# Shaping a nanobody against a PC4 C-terminal domain protein

The target is a protein containing a transcriptional coactivator p15 (PC4) C-terminal domain.

Target sequence: MKEEFSYEILEEVAVLSENARGWRKELNLISWNGRPPKFDLREWAPDHEKMGKGITLTNEEFAELSKTIKSM

The binder is a nanobody of 120 residues with three binding loops, CDR1, CDR2 and CDR3.

Starting sequence: QLQLVESGGGLVQAGGSMRLSCAASGTFIILSMGWHRQAPGKQRELVARINAQFTKYDDSVKGRFTISRDNTKNTVYLQMNSLKVEDTAVYYCAALALDVGRSTDGYEYWGQGTQVTVSS

Predicted starting complex, target first:
Amino acid sequence: MKEEFSYEILEEVAVLSENARGWRKELNLISWNGRPPKFDLREWAPDHEKMGKGITLTNEEFAELSKTIKSM
Amino acid sequence: QLQLVESGGGLVQAGGSMRLSCAASGTFIILSMGWHRQAPGKQRELVARINAQFTKYDDSVKGRFTISRDNTKNTVYLQMNSLKVEDTAVYYCAALALDVGRSTDGYEYWGQGTQVTVSS
Repeated sequence: MKEEFSYEILEEVAVLSENARGWRKELNLISWNGRPPKFDLREWAPDHEKMGKGITLTNEEFAELSKTIKSM
Repeated sequence: QLQLVESGGGLVQAGGSMRLSCAASGTFIILSMGWHRQAPGKQRELVARINAQFTKYDDSVKGRFTISRDNTKNTVYLQMNSLKVEDTAVYYCAALALDVGRSTDGYEYWGQGTQVTVSS
């Protein structure tokens, strides 16, 4: 019996933008398939009903991004 | 090695007010801070959480408790008003953070807890 794909948003970190139809580009901390969480930058339908396009960042990648932004 | 130190707990009469503080120290990137509580014989539950853009409250405390953060001191506060006997619990400060310069398996850090007792 195969487990289905799952995810859990553990922390809603930031909303970066929202379009006229209510889709939001968000930074979240997400556990994918019950695994330790990663940072995820992604478009979401209202109420997180549907995932759009996005990219998952490792902790190291997020730390480097944060360091770069802080030095700007 | 993030350290969280709670203060402000104690005994208070129902209807009263109390303010908890939690100071974070160490080298880290703090994503969010908040408070959980655990009453005797119950599981620990979220009370309130704050990050750069959002606050979240448990329904049982909305309108009575206010979470706030002083970023210059890496300190989070929980103002508790209109206290009820059922608010009696150990209150734990919690943080989601990245330890700069170290790889860790977890992101969650917890304080030692502070007792809040509400008497009727």

The site on the target takes in a strand from Glu11 to Val15, the strand residues Leu29 and Phe39, the loop residue Pro37, and a helix bearing Asn59, Glu60, Phe62 and Ala63. Numbering runs sequentially along each chain and follows no antibody scheme.

All structures and binding effects here are computed, not measured. Each step makes one or two replacements in the reference, the best design so far.

## Step 1: S103N+Y107P

Problem: Is the nanobody predicted to bind better with S103N+Y107P?

Solution: No, about the same, so the starting design remains the reference. In CDR3, Tyr107 hydrogen-bonds to the target's Asn59 and Pro37 backbone. Proline gives up those bonds but rests against target Leu29, Pro37 and Phe39, perhaps an even trade. Binder position 103 loses only a marginal contact with target Glu60.

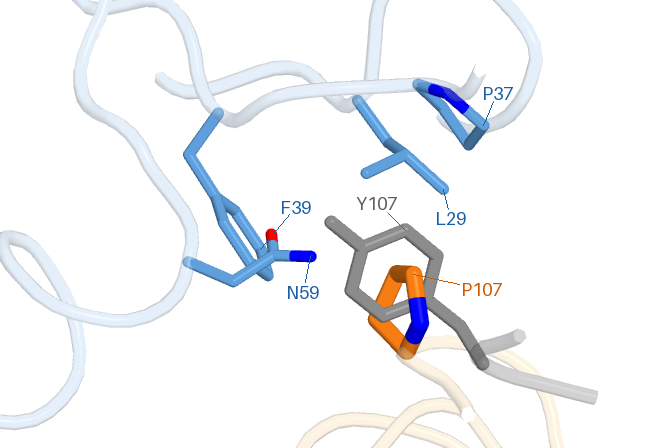
Y107P, with the old side chain in gray, the new one in orange, and target Leu29, Pro37, Phe39 and Asn59 in blue. In every panel, a dashed line is a polar contact in that particular model; the text goes by what most predictions agree on, which may be fewer bonds.

## Step 2: R49H+N51K

Problem: Does R49H+N51K weaken or strengthen the modelled grip?

Solution: It weakens it, and the pair is dropped. In CDR2, Arg49 forms a salt bridge with target Glu11, while Asn51 hydrogen-bonds to that glutamate and the target's Glu12 backbone. The variant cannot be placed reliably. Histidine is shorter than arginine and mostly uncharged, and lysine lacks asparagine's amide, so this polar network plausibly suffers.

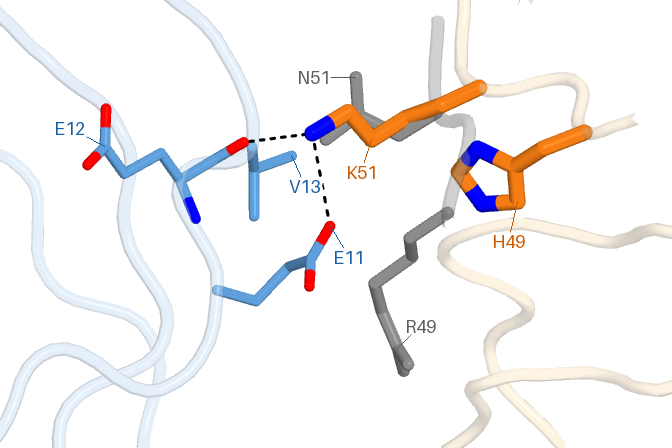
R49H+N51K beside target Glu11, Glu12 and Val13.

## Step 3: T55I+Y107P

Problem: Briefly, what does T55I+Y107P do to predicted binding?

Solution: Essentially nothing, and the reference stands. Binder Pro107 again exchanges hydrogen bonds for packing, this time against target Phe39 and Asn59. Binder Leu96 also reaches that phenylalanine, while binder Asn51 loses its bond to target Glu11. Position 55 in CDR2 makes no lasting contact in either form.

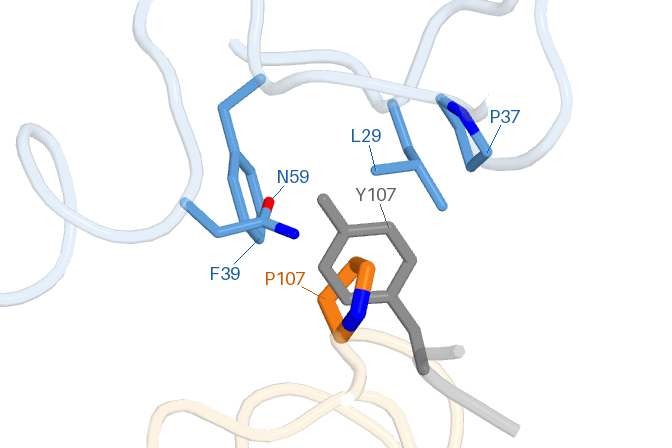
Y107P among target Leu29, Pro37, Phe39 and Asn59.

## Step 4: L31V+N51V

Problem: With L31V+N51V in the binder, is the complex expected to be more or less stable?

Solution: More stable, and this variant becomes the reference. In CDR1, Leu31 lies against target Phe39 and Phe62, whereas the shorter valine sits among target Glu11, Leu29 and Phe39. The binder's own Ile29 now meets that Phe39 too. In CDR2, Val51 trades hydrogen bonds for packing against target Glu11 and Val13. This step alone cannot apportion the credit.

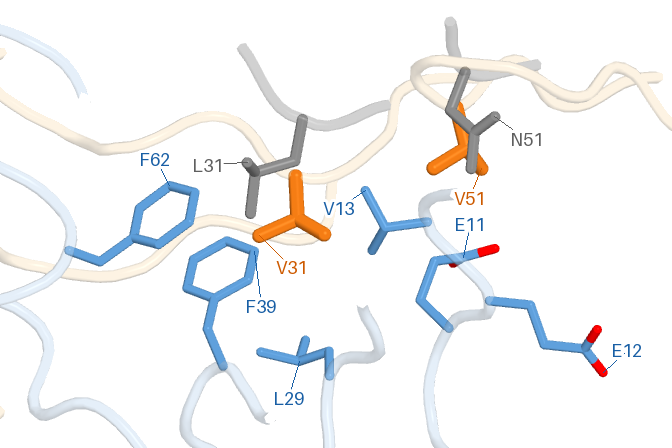
L31V+N51V with target Glu11, Glu12, Val13, Leu29, Phe39 and Phe62.

## Step 5: V100L+S103L

Problem: Does the nanobody bind better with V100L+S103L?

Solution: No, predicted binding is far worse, and neither replacement is kept. In CDR3, Val100 leans on Ala63 of the target helix, while Ser103 has no regular partner. Two larger side chains may crowd the loop against the helix, but the variant's placement is too uncertain to tell.

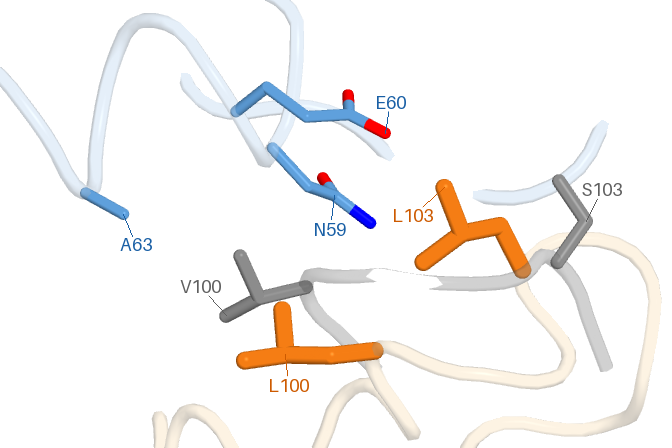
V100L+S103L laid onto the earlier design's pose, near target Asn59, Glu60 and Ala63.

## Step 6: Y107I

Problem: Does Y107I loosen or tighten the computed grip?

Solution: It loosens it greatly, so tyrosine stays. In this reference, binder Tyr107 lies against target Leu10 and Pro37. No dependable pose emerges with isoleucine, whose branch next to the backbone may suit this part of CDR3 poorly.

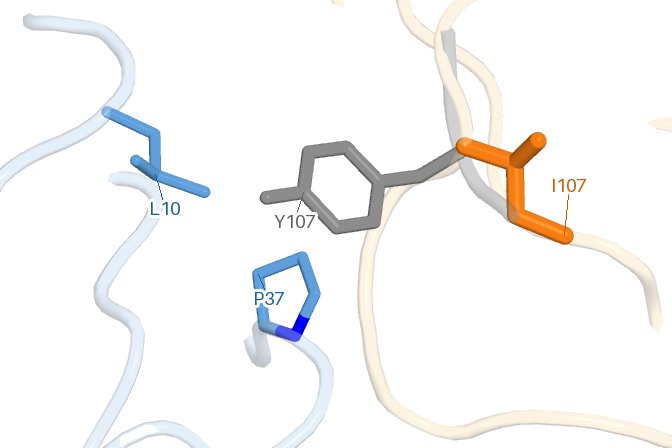
Y107I laid onto the earlier design's pose, beside target Leu10 and Pro37.

## Step 7: V51N

Problem: In short, how does V51N affect predicted binding?

Solution: It improves it, giving a new reference. The binder's restored Asn51 again hydrogen-bonds to the target's Glu11 and Glu12 backbone. An amide can satisfy polar groups on a strand as valine cannot, which probably explains the gain. The design now differs from the start only by L31V, so that replacement accounts for the benefit in step 4.

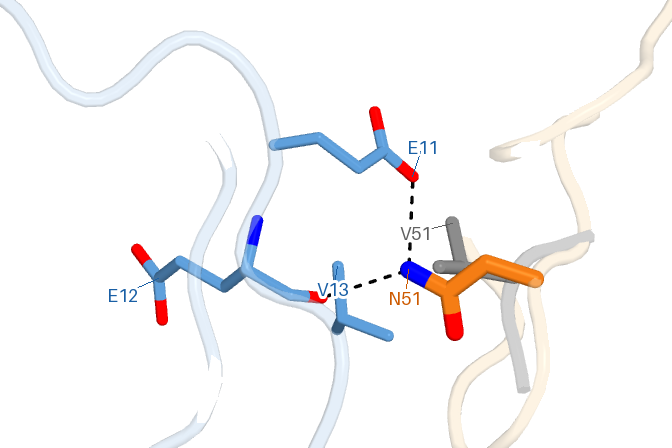
V51N against target Glu11, Glu12 and Val13.

## Step 8: R49K+Y107F

Problem: Would R49K+Y107F make the modelled complex more or less stable?

Solution: Less stable, and the pair is set aside. Binder Lys49 keeps the salt bridge to target Glu11, and binder Phe107 keeps target Pro37 while exchanging Leu10 for Leu29 and Asn59. The cost may lie in CDR1, where Ile29 leaves target Phe39, and Val31 and Ser32 stop packing against target Glu11. Neither replacement can be singled out.

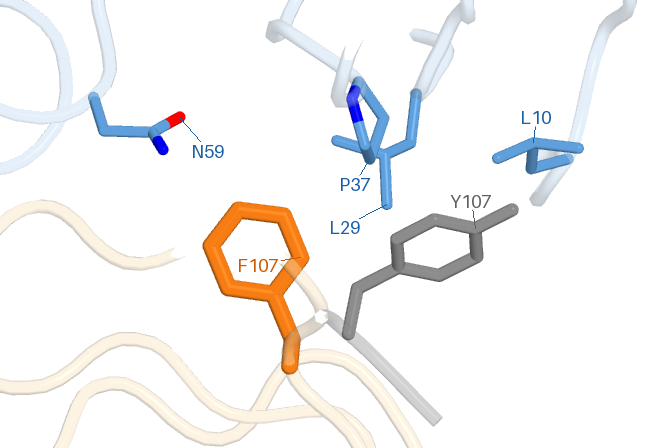
Y107F with target Leu10, Leu29, Pro37 and Asn59.

## Step 9: I29A

Problem: Is the binder expected to hold the target better with I29A?

Solution: No, far worse, so isoleucine is retained. Ile29 in CDR1 covers target Phe39 and Phe62, and alanine holds neither. The binder shifts, and CDR3 loses contacts with target Leu29 and Asn59. A sizeable hydrophobic side chain on this aromatic patch seems to steady the whole pose.

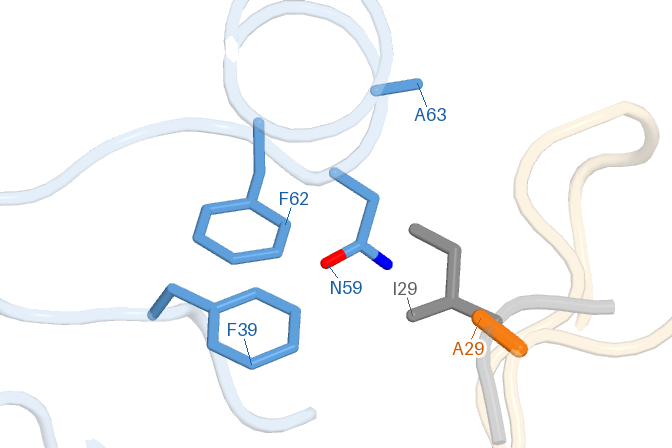
I29A near target Phe39, Asn59, Phe62 and Ala63.

## Step 10: V31D+S32K

Problem: Does V31D+S32K weaken or strengthen the predicted grip?

Solution: It weakens it sharply, and the reference is unchanged. In CDR1, Val31 fits among target Glu11, Leu29 and Phe39, and Ser32 hydrogen-bonds to the same glutamate. The variant has no trustworthy pose. Aspartate would put a negative charge beside an acid and two hydrophobic residues, and lysine may be too long for serine's place.

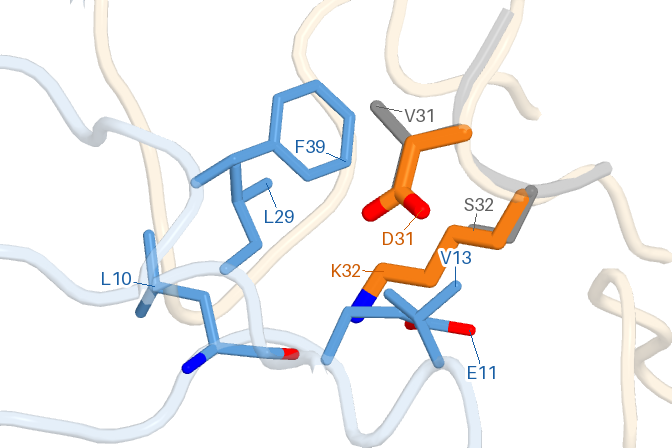
V31D+S32K laid onto the earlier design's pose, with target Leu10, Glu11, Val13, Leu29 and Phe39.

## Step 11: A52I+Q53F

Problem: Briefly, what does A52I+Q53F mean for computed binding?

Solution: It impairs it severely and is not carried forward. In CDR2, Gln53 rests on target Ala14 and hydrogen-bonds to the target's Val15 backbone. Phenylalanine contacts target Val13 and Ala14, but its ring cannot supply that bond, a likely cost. Binder position 52 only grazes target Val13 either way. Binder Ile29 and Phe54 also lose target Phe62 and Ala14, respectively.

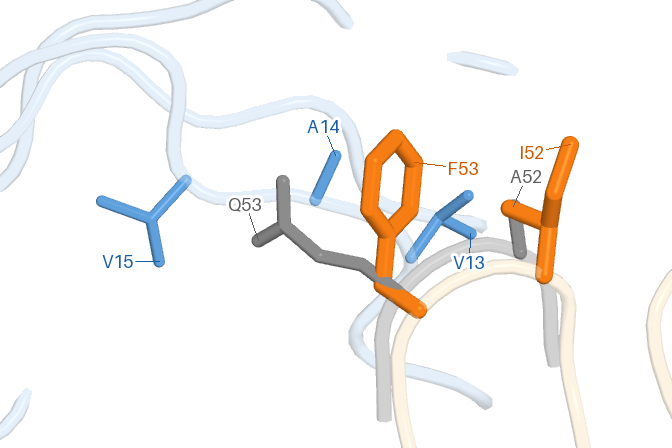
A52I+Q53F along target Val13, Ala14 and Val15.

## Step 12: A52G+F54H

Problem: If A52G+F54H goes into the binder, is the complex more or less stable?

Solution: It is predicted to be much less stable, so both are discarded. Binder Phe54 spreads across target Glu12, Val13 and Ala14, whereas the smaller, more polar histidine merely brushes Val13. Binder Gly52 has no lasting contact, and its neighbor Gln53 loses both its packing and its hydrogen bond. Much of CDR2's hold on the strand appears to go.

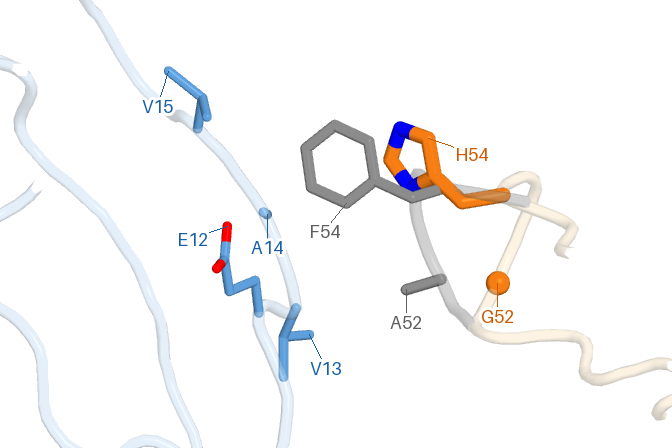
A52G+F54H beside target Glu12, Val13, Ala14 and Val15.

## Step 13: V31T+V100A

Problem: Is modelled binding better with V31T+V100A?

Solution: No, far worse, and both valines stay. Binder Thr31, similar in shape to valine but polar, keeps target Phe39 and loses Glu11 and Leu29. Binder Ala100 no longer reaches target Glu60 and Ala63. The salt bridge from binder Arg49 to target Glu11 also disappears. Either replacement could be responsible.

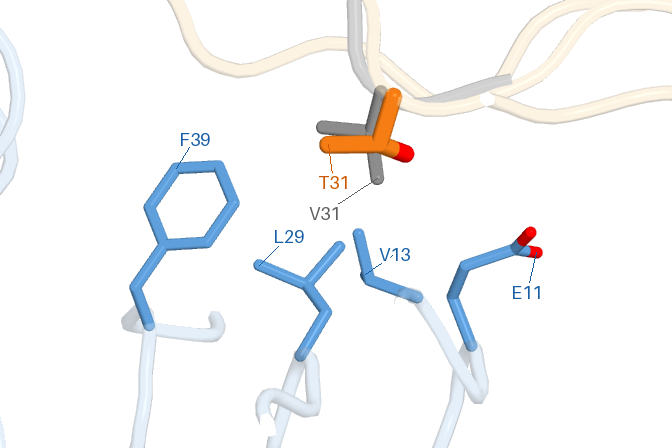
V31T with target Glu11, Val13, Leu29 and Phe39.

## Step 14: Y107A

Problem: Is Y107A expected to weaken or strengthen the grip?

Solution: To weaken it, so the reference stands. Binder Ala107 lacks tyrosine's contacts with target Leu10 and Pro37, and a new contact between binder Leu96 and target Leu29 apparently does not compensate. Lost packing is a plausible cause, although the larger penalty for isoleucine suggests that shape matters as well as bulk.

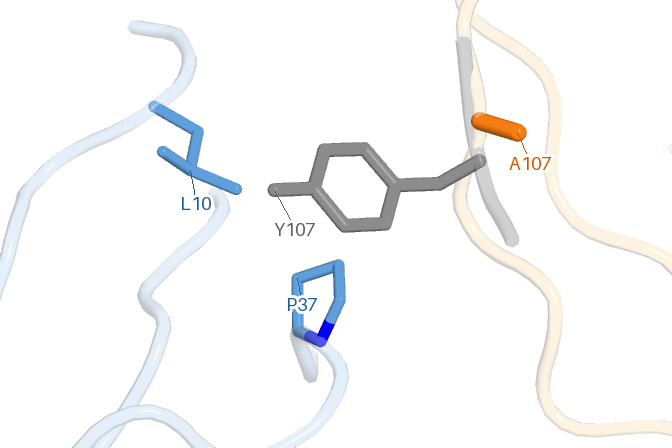
Y107A next to target Leu10 and Pro37.

## Step 15: N51L+F54L

Problem: In brief, how does predicted binding respond to N51L+F54L?

Solution: It falls steeply, and the pair is dropped. Leucine's side chain cannot make binder Asn51's hydrogen bonds to target Glu11 and Glu12, and it lacks the flat face that binder Phe54 lays along the strand. Both losses are inferred, since the variant cannot be positioned with confidence.

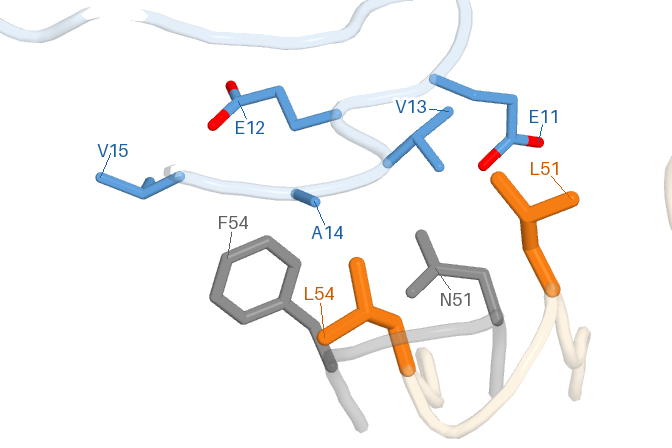
N51L+F54L along target Glu11 through Val15.

## Step 16: T104Y+G106V

Problem: Would T104Y+G106V leave the computed complex more or less stable?

Solution: More stable, and it becomes the reference. Neither Thr104 nor Gly106 in CDR3 engages the target consistently. Tyr104 lies against Asn59, Glu60 and Ala63 of the target helix, and its backbone hydrogen-bonds to Asn59. Binder Val106 only skims target Leu29, Pro37, Phe39 and Asn59.

The pose shifts, with binder Ile29 exchanging target Phe39 for Ala63 and binder Val31 leaving target Leu29. Broader coverage of the helix is a likely source of the gain, but valine may also stiffen the loop, and neither replacement is tested alone.

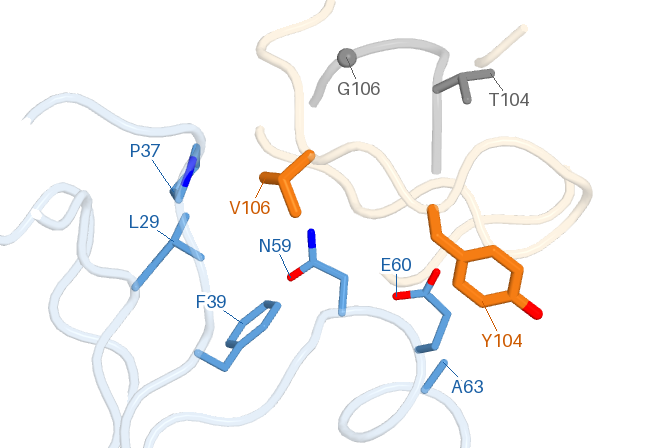
T104Y+G106V, the old binder laid onto the new pose, with target Leu29, Pro37, Phe39, Asn59, Glu60 and Ala63.

## Step 17: T55I+V100L

Problem: Is the nanobody predicted to bind better with T55I+V100L?

Solution: No, about the same, so neither is adopted. Binder position 55 still has no firm partner, and Leu100, like valine, only brushes target Ala63. V100L is thus tolerated here, unlike the pair in step 5, where both the reference and the accompanying replacement differ.

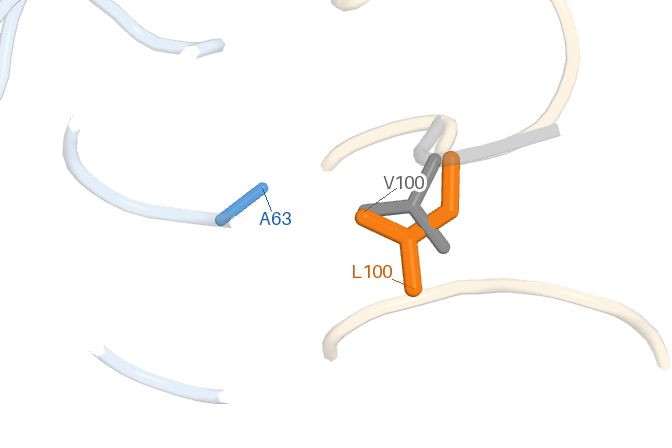
V100L near target Ala63.

## Step 18: F28S+L96R

Problem: Does F28S+L96R weaken or strengthen the modelled grip?

Solution: Neither. It is essentially unchanged, and the reference stays. In CDR3, Leu96 rests against target Glu11 and Leu29. Arginine keeps the latter contact, forms a salt bridge with Glu11 and hydrogen-bonds to the target's Leu10 backbone. The cost of taking a charged group out of water may cancel these additions. Position 28 in CDR1 makes no persistent contact before or after.

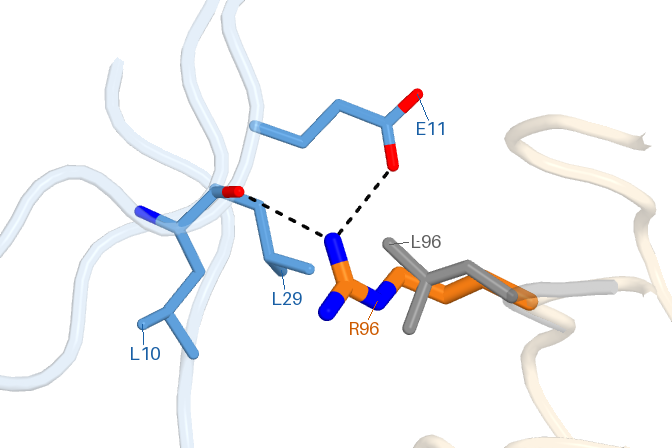
L96R with target Leu10, Glu11 and Leu29.

## Step 19: N51Y+L98I

Problem: Briefly, what does N51Y+L98I do to predicted binding?

Solution: It impairs it heavily and is not kept. A bulky ring displaces the compact amide through which binder Asn51 bonds to target Glu11 and Glu12. Binder Leu98, which leans on target Asn59, changes its branching. Step 7 makes position 51 the natural suspect, but without a reliable pose the cause stays open.

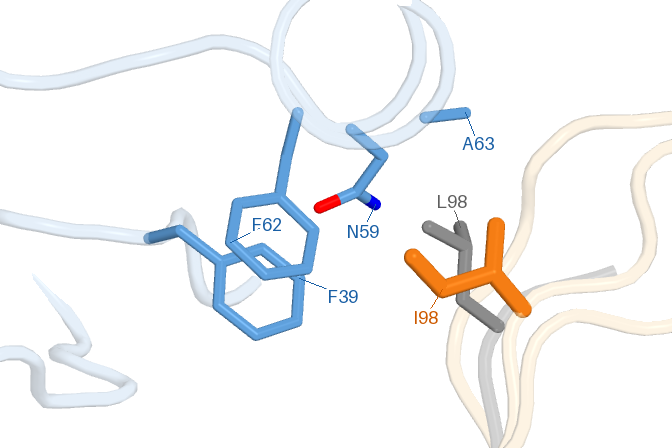
L98I near target Phe39, Asn59, Phe62 and Ala63.

## The best design and what the target wants

The best design is that of step 16, carrying L31V+T104Y+G106V relative to the start. It is predicted to bind far better than the start, with moderate confidence in the modelled interface.

Final sequence: QLQLVESGGGLVQAGGSMRLSCAASGTFIIVSMGWHRQAPGKQRELVARINAQFTKYDDSVKGRFTISRDNTKNTVYLQMNSLKVEDTAVYYCAALALDVGRSYDVYEYWGQGTQVTVSS

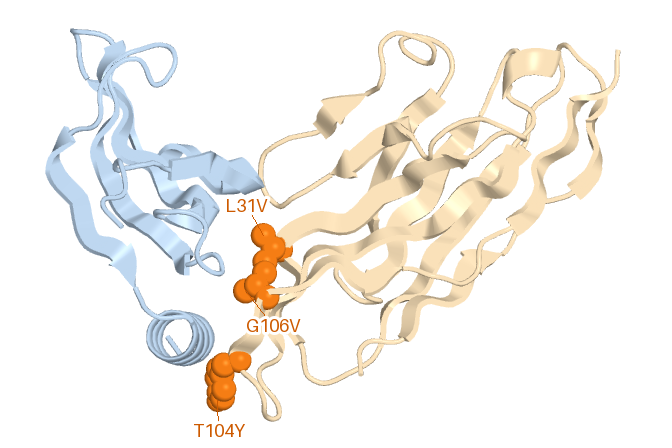
The whole final complex, with the target in pale blue, the binder in pale orange and the side chains that differ from the start as orange spheres.

Along the target strand from Glu11 to Val15, the predictions favor hydrogen-bonding side chains beside a flat ring: binder Ser32, Asn51 and Gln53, together with Phe54. Of these, only Asn51 is tested alone. At the target's hydrophobic patch around Leu29, Phe39 and Phe62, they favor a substantial nonpolar side chain at binder position 29 and a compact valine at 31, with binder Leu96 alongside. On the target helix, binder Leu98 and Tyr104 supply the packing, the tyrosine being favored in combination with Val106.

The predictions argue against alanine at binder position 29, valine at 51, and alanine or isoleucine at 107, although proline at 107 is tolerated in the starting design. They also disfavor the pairs that make binder position 31 polar or charged, replace Arg49, or remove CDR2's amides or phenyl ring. Extra polar bonds, such as those of binder Arg96, do not necessarily improve predicted binding.